# Fitting a minibinder to a phosphohistidine phosphatase

A protein surface rich in arginine, lysine and histidine invites acidic partners, but burying a charge means paying for the water it sheds. The site here, on a phosphohistidine phosphatase from an Opitutae bacterium, complicates that trade by mixing basic residues with aspartates and nonpolar patches. A 78-residue helical minibinder has to accommodate them all.

Target sequence: MKTLFLIRHAKSSWDDSTLDDHERPLNQRGKANAPIMAKRLQKLGIKPDMLFSSTAQRAASTAQVFAEHLDFLQPKISYDPDLYLASAGMLQDMINKIEHSLNIVLIFGHNPGLTLLVSQVWGLPINNIPTCGIVSLKFGSSTWEEASSQLPSGATFDFPKNSSSPISFSEKN

Starting binder: LHLSMETKFEIMKLLEAVGAIPDPAEKEVAIRKLQAELKNKYGDPPKVIARIGFTLRKNEALAALEHLFDVEEEAALE

The two are predicted to dock like this:
């Protein structure tokens, strides 16, 4: 079984117009929401095998907050520049290549690639993943190559403004 | 304000086309025209439209695509 968490970075700041997009830090709202959403995963008893993150400052900062709350050693976070503004196809290819010994993986990335991946490749009725939104996917396969090319056996969607349980999608939806 | 995925795809194509313009003066005219069209047709949020223009001027067209997906979130903040 493979479990994938796709996480959009928390809200970033536009306060410093001299920064390139890659360098924009989290804003106050992003700094508040990241630990809230990390705690929701912590309550599920998630023990991730790996965190992959875009190198963008906003994604790296979000991944570090999740690592802290999930007891994942921050130096073990894998930062990959190819995750920065990755397309849906690039994301699918990268998931395809995840080491098969890793069973629970978090990926911190960006729209539109994240939204398009879950909506167009996996058919989830999600029109937008908001900042710090989390899509969880479960696959009945034993390899990431098989998982990336099939429909998930189960999926959930959660986000900071969701006041209830994560939204569930079954294979029948 | 909620944009359909079809509308988002149409706008993404426009952003990519404008971002690919090599001449800075021609690109600036195209950016201003694009911003005017987005404002006239969709109105809100003005911050997203401004950020798209700013990002295109910095030759960061892929980042402009991400900002398009902030429309609903920014509308809720206003």
């Amino acid at each position: 079984m493979k479990t994938l968490f796709l996480i959009r970075h928390a809200k970033s700041s536009w306060d410093d117009s001299t920064l390139d997009d890659h360098e924009r830090p989290l804003n106050q709202r992003g700094k508040a929401n990241a630990p809230i959403m990390a705690k929701r995963l912590q309550k599920l008893g998630i023990k991730p095998d790996m965190l992959f993150s875009s190198t963008a400052q906003r994604a790296a900062s979000t991944a570090q907050v999740f690592a802290e709350h999930l007891d994942f050693l921050q130096p073990k976070i894998s930062y990959d520049p190819d995750l920065y503004l990755a397309s849906a196809g690039m994301l699918q290819d990268m998931i395809n290549k995840i080491e098969h010994s890793l069973n629970i993986v978090l990926i911190f990335g960006h729209n539109p690639g994240l939204t398009l991946l879950v909506s167009q490749v996996w058919g989830l009725p999600i029109n937008n993943i908001p900042t710090c939104g989390i899509v969880s996917l479960k696959f009945g396969s034993s390899t990431w190559e098989e998982a990336s090319s099939q429909l998930p056996s189960g999926a959930t969607f959660d986000f900071p403004k969701n006041s209830s349980s994560p939204i569930s999608f079954s294979e029948k939806n | 304000l909620h944009l359909s995925m079809e509308t988002k795809f149409e706008i993404m194509k426009l952003l990519e086309a404008v971002g690919a313009i090599p001449d800075p003066a021609e690109k600036e005219v195209a950016i201003r025209k694009l911003q005017a069209e987005l404002k006239n047709k969709y109105g809100d949020p003005p911050k997203v439209i401004a950020r798209i223009g700013f990002t295109l001027r910095k030759n960061e067209a892929l980042a402009a695509l991400e900002h398009l997906f902030d429309v609903e979130e920014e509308a809720a903040l206003e």

The structures and binding effects are all computed, not measured, and may be mistaken. Each candidate edits the parent sequence, meaning the best binder up to that point, and is compared with it.

## Candidate 1: E66→H + F69→P

Both positions lie in the binder's fourth helix. E66 forms salt bridges with target R8 and R58 and a hydrogen bond with target H9, while F69 rests against target N111, P112 and T115.

Relative to the parent sequence, the pair greatly weakens the predicted association. No reliable binding arrangement emerges. Histidine lacks the negative charge and proline disrupts helices, so either could be responsible.

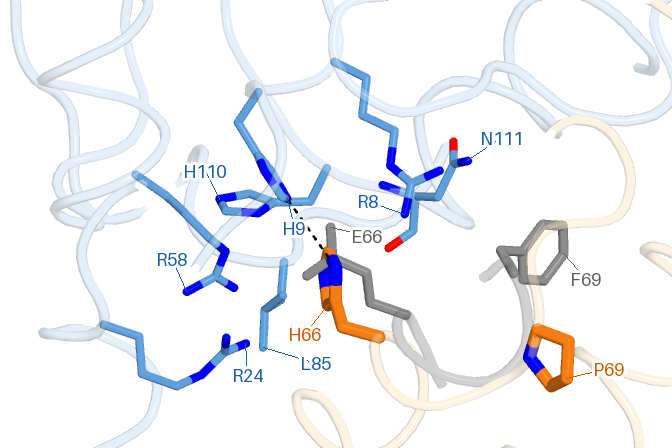
E66→H + F69→P near target R8, H9, R58 and N111, with old side chains gray, new ones orange and target residues blue. Only one of the repeated predictions is pictured each time, with dashes for its possible hydrogen bonds; the text counts only contacts that most of the models share.

## Candidate 2: T55→L + L77→E

T55, in the binder's third helix, only grazes target W14. L77, near the end of the fourth, leans on target R29.

As far as predicted binding goes, the pair is beneficial, and it becomes the parent sequence. L55 settles against target W14 and D21, while E77 forms salt bridges with target K11 and R29. More nonpolar surface beside a tryptophan and an acid beside basic residues are both plausible contributors.

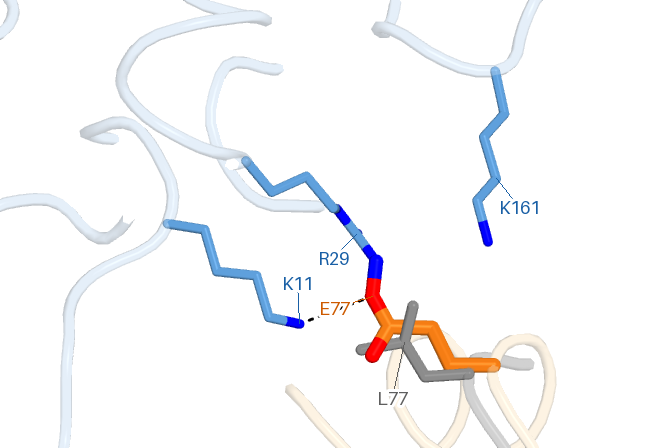
L77→E with target K11, R29 and K161.

## Candidate 3: E66→M + E77→A

Binder E66 pairs with target R8 and R58, and binder E77 with target K11 and R29.

With these edits, the binder likely ranks far below the parent sequence. Its position on the target becomes uncertain. Methionine has glutamate's reach without its charge, and alanine has neither, so lost salt bridges are a reasonable explanation.

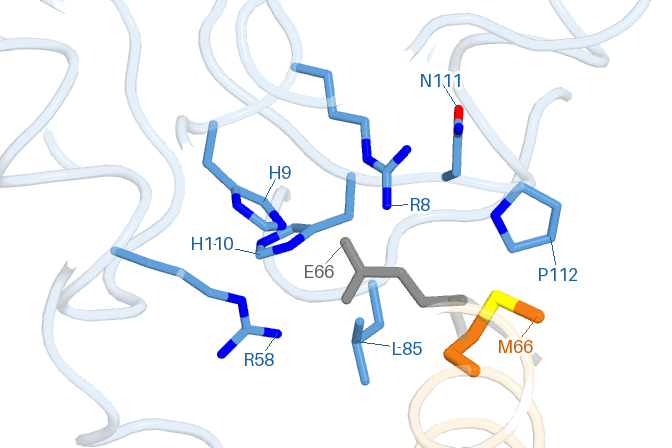
E66→M with target R8, H9, R58 and H110.

## Candidate 4: K8→N + H67→W

K8, in the binder's first helix, hydrogen-bonds to the backbone of target N127. H67, in the fourth, touches target W14 and hydrogen-bonds to target R24.

Together the edits likely disfavor complex formation strongly, and the model settles on no dependable complex. Asparagine may be too short to reach its partner, or tryptophan too bulky for histidine's place.

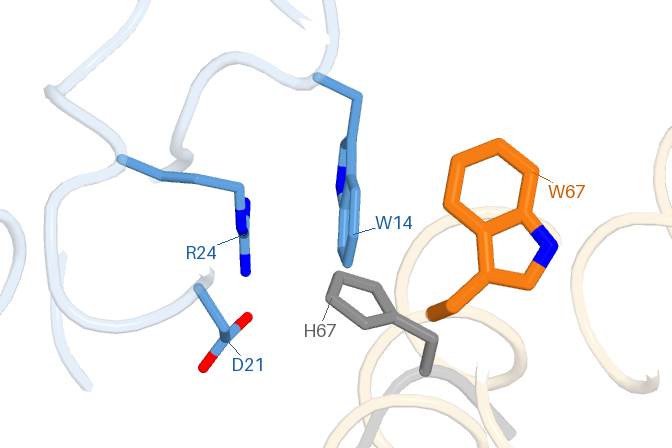
H67→W with target W14, D21 and R24.

## Candidate 5: L3→A + E77→A

Binder L3, in the opening loop, hydrogen-bonds through its backbone to target N127. Binder E77 holds the salt bridges with target K11 and R29.

The predicted outcome against the parent sequence is a loss. A3 has no lasting contact, and A77 merely brushes target R29 and K161. The missing salt bridges may explain it, though L3→A could contribute. Because the complex survives E77→A here, E66→M looks like the larger problem in candidate 3.

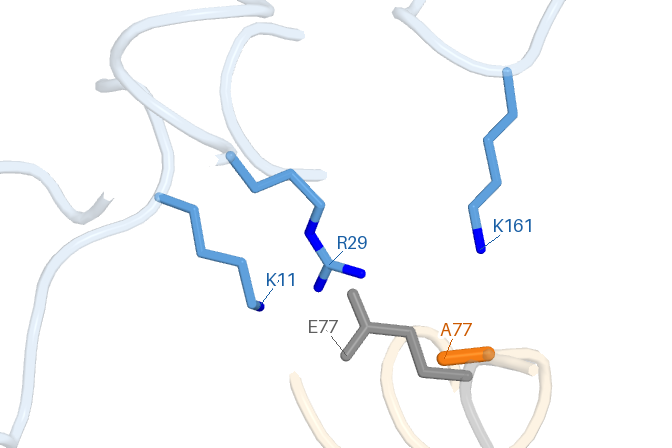
E77→A with target K11, R29 and K161.

## Candidate 6: L62→M + F69→W

In the binder's fourth helix, L62 touches target L85. F69 lies against target N111, P112, T115 and N128.

Relative to the parent sequence, the pair strengthens the predicted association and is carried forward. W69 keeps the same neighbors, while M62 only skims target L85. Binder E66 gains a hydrogen bond to target H110, and binder K8 loses its bond to target N127. The larger ring may cover its patch more fully, although the two edits cannot be separated.

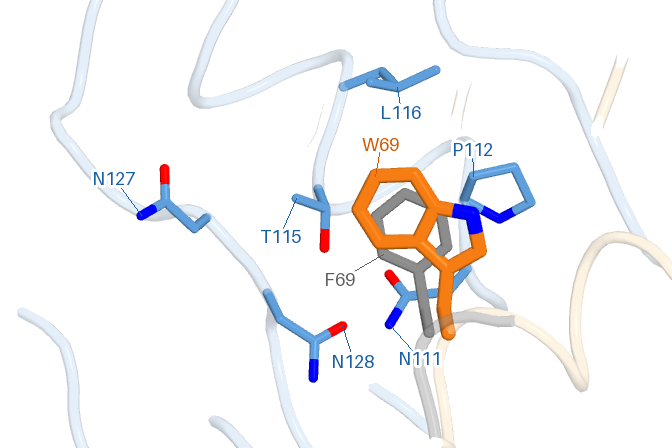
F69→W with target N111, P112, T115 and N128.

## Candidate 7: F54→Q + W69→Y

F54, in the binder's third helix, touches target S17. Binder W69 covers the patch around target P112.

For predicted binding, the combination is detrimental. Q54 makes no persistent contact, while Y69 retains tryptophan's partners. The cost could come from losing the touch on target S17, from the smaller ring at 69, or both.

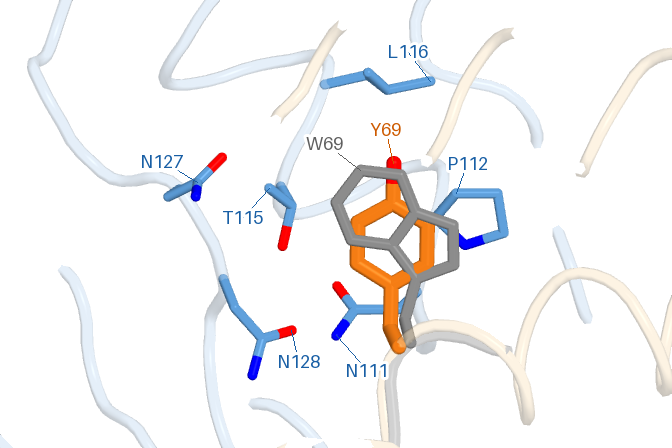
W69→Y with target N111, P112, T115 and N128.

## Candidate 8: F54→H + E66→R

Binder F54 rests on target S17. Binder E66 now hydrogen-bonds to target H9 and H110 and pairs with target R58.

With these edits, the binder likely ranks well below the parent sequence, and no trustworthy placement is found. Arginine at 66 would bring positive charge toward target R58, making repulsion the obvious suspect, though F54→H may add to it.

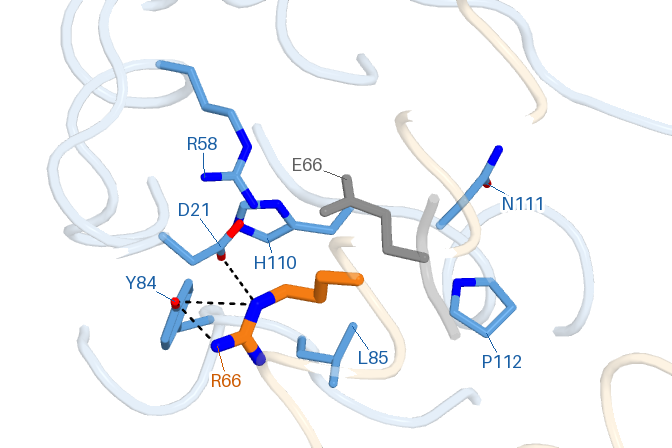
E66→R with target D21, R58 and H110.

## Candidate 9: R51→K + A63→V

R51, in the binder's third helix, lies against target W14. A63, in the fourth, sits close to target D21.

These edits likely disfavor complex formation heavily, leaving the binding geometry unresolved. Both look conservative, but lysine lacks the flat guanidinium group that can stack on tryptophan, and branched valine may crowd a space that suits alanine.

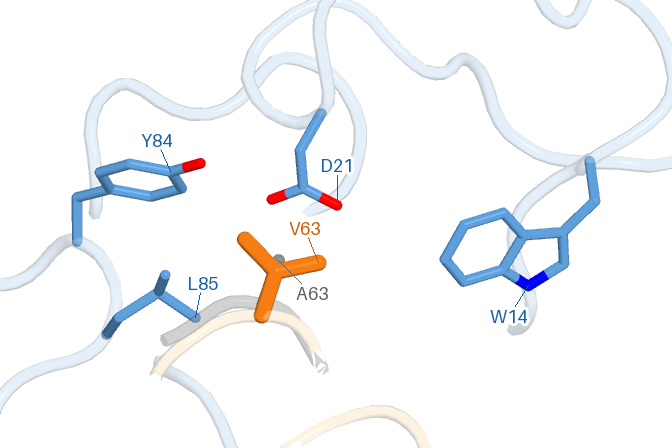
A63→V with target W14, D21, Y84 and L85.

## Candidate 10: E72→K + E77→R

In the binder's fourth helix, E72 makes only glancing contact with target N128, whereas E77 pairs with target K11 and R29.

Compared with the parent sequence, the predicted result is a large loss. A complex still forms in the model, but neither new residue engages the target consistently. Two charge reversals make the binder more positive, which probably suits this basic surface poorly.

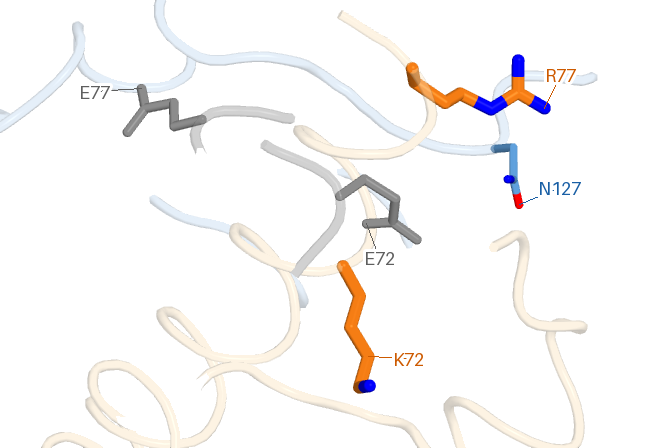
E72→K + E77→R with target N127, the old binder laid onto the new pose.

## Candidate 11: R51→K + E60→I

Binder R51 contacts target W14. E60, in the loop before the binder's fourth helix, hydrogen-bonds to the backbone of target D21, despite lying near the negative charges of target D20 and D21.

Relative to the parent sequence, the pair sharply weakens the predicted association, with no credible docking arrangement. Isoleucine removes the like charge but cannot hydrogen-bond through its side chain. That may be a poor trade, although R51→K could also account for the result.

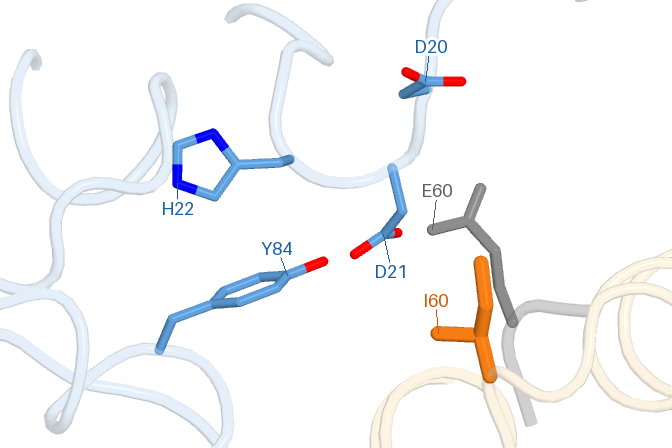
E60→I with target D20, D21, H22 and Y84.

## Candidate 12: F9→Q + W69→Y

F9, in the binder's first helix, rests against target L116. Binder W69 touches target N111, P112, T115 and N128.

As far as modelled binding goes, the pair is detrimental. Q9 only grazes target L116 and Q120, and Y69 loses contact with target N128. Both tyrosine candidates decline, which hints at a preference for tryptophan, but each also gives up a phenylalanine elsewhere.

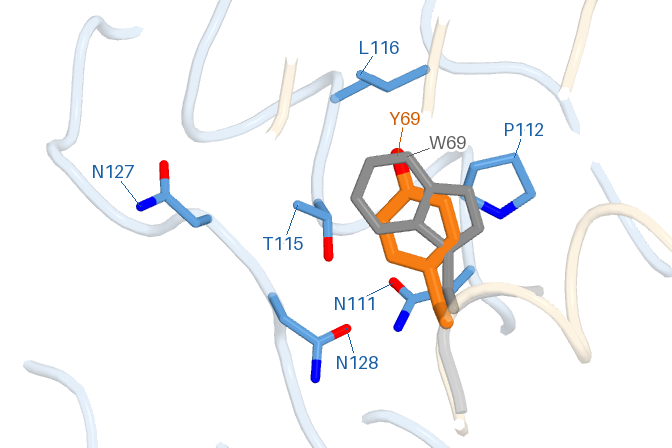
W69→Y with target P112, T115, L116 and N128.

## Candidate 13: E66→S + E72→Q

Binder E66 links target H9, H110 and R58, while binder E72 sits at the margin near target N128.

With both edits, the binder likely ranks far beneath the parent sequence. The model cannot place it with confidence. Given how little E72 touches, the likelier cause is that serine is too short and uncharged to replace E66.

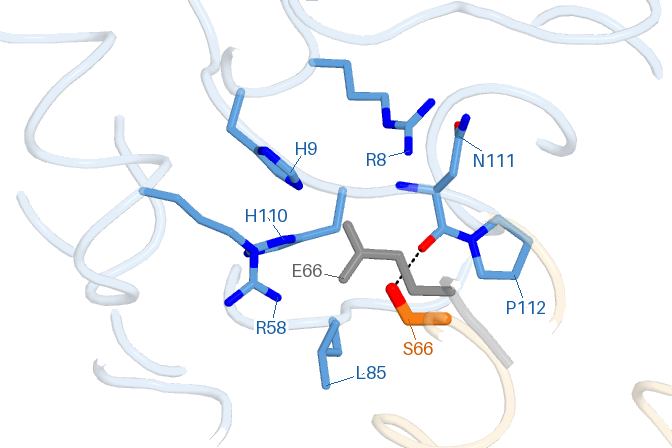
E66→S with target R8, H9, R58 and H110.

## Candidate 14: L55→M + D70→S

Binder L55 lies against target W14. D70, in the binder's fourth helix, forms a salt bridge with target R8.

The pair likely favors complex formation, and it becomes the parent sequence. M55 stays on target W14, while S70 and the backbone of binder W69 both hydrogen-bond to target R8. Flexible methionine may fit the ring better, or serine may ease crowding among the binder's acids. The contacts do not settle which matters.

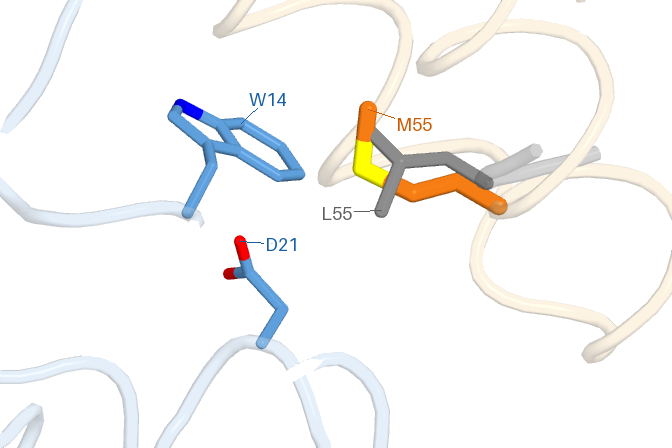
L55→M with target W14 and D21.

## Candidate 15: R51→K + E77→A

Binder R51 rests on target W14, and binder E77 bridges target K11 and R29.

The predicted outcome against the parent sequence is a steep loss, without a well-defined complex. E77→A did less harm in candidate 5, whereas every candidate with R51→K loses its placement. That points toward arginine mattering at 51, though the edit is never tested alone.

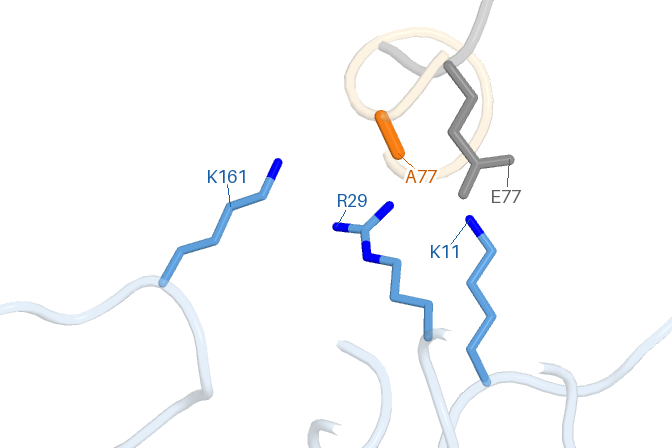
E77→A with target K11, R29 and K161.

## Candidate 16: L65→Y + E66→D

L65, in the binder's fourth helix, has no stable target contact in this parent sequence. Its neighbor E66 engages target H9, H110 and R58.

Relative to the parent sequence, the edits markedly weaken the predicted association, and the bound orientation is unclear. Aspartate keeps the charge but is one carbon shorter, suggesting that reach matters too. A clash from the bulky tyrosine is also possible.

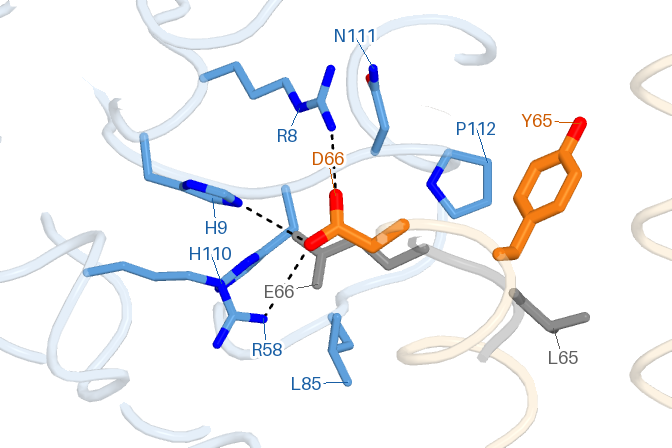
L65→Y + E66→D with target R8, H9, R58, H110 and P112.

## Candidate 17: M55→W + S70→D

Binder M55 touches target W14, and binder S70 hydrogen-bonds to target R8.

For predicted binding, the pair is strongly detrimental. W55 contacts target W14 and D21, and D70 restores the salt bridge with target R8. However, binder K58 and E60 lose their hydrogen bonds to the backbone of target L19 and D21. Earlier parent sequences tolerated D70, so tryptophan's bulk may be pushing this loop away.

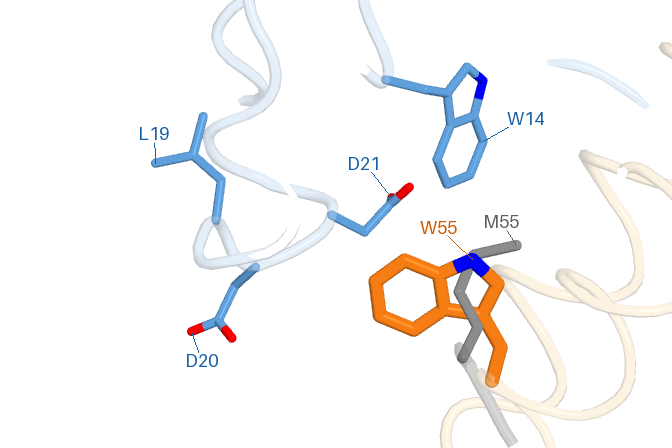
M55→W with target W14, L19, D20 and D21.

## What the target wants

Candidate 14 is the best design overall. It carries T55→M + L62→M + F69→W + D70→S + L77→E and is predicted to bind far better than the starting binder, with a confidently modelled interface.

Final binder: LHLSMETKFEIMKLLEAVGAIPDPAEKEVAIRKLQAELKNKYGDPPKVIARIGFMLRKNEAMAALEHLWSVEEEAAEE

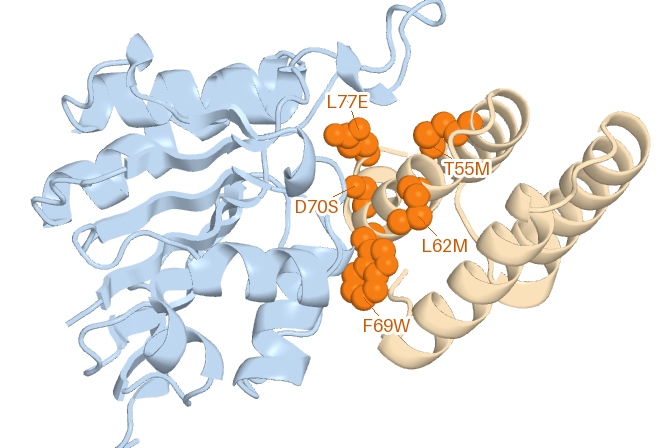
The whole final complex, with the target pale blue, the binder pale orange and side chains that differ from the start as orange spheres.

Since the edits come in pairs, preferences at single positions remain inferences. The predictions most consistently favor glutamate at binder position 66, reaching target H9, H110 and R58. Every candidate that replaces it loses a reliable placement. Further along that helix, binder E73, E74 and E77 meet target R8, K11 and R29, while a neutral serine can serve at 70.

Around this charged center, the predictions favor a large aromatic at binder position 69, preferably tryptophan, over target P112 and T115. Binder M5, F9 and M12 add contacts with target N127, L116 and P112. Beside target W14, they favor arginine at 51, histidine at 67 and a medium-sized nonpolar side chain at 55. Binder K58, E60 and a small A63 complete the fit along target L19 to D21.

The predictions argue against removing or reversing the charge at binder positions 66 and 77, putting proline in the fourth helix, and adding bulk at 55, 63 or 67. Even mild-looking swaps, such as lysine at 51 or aspartate at 66, appear only in candidates predicted to bind much less well.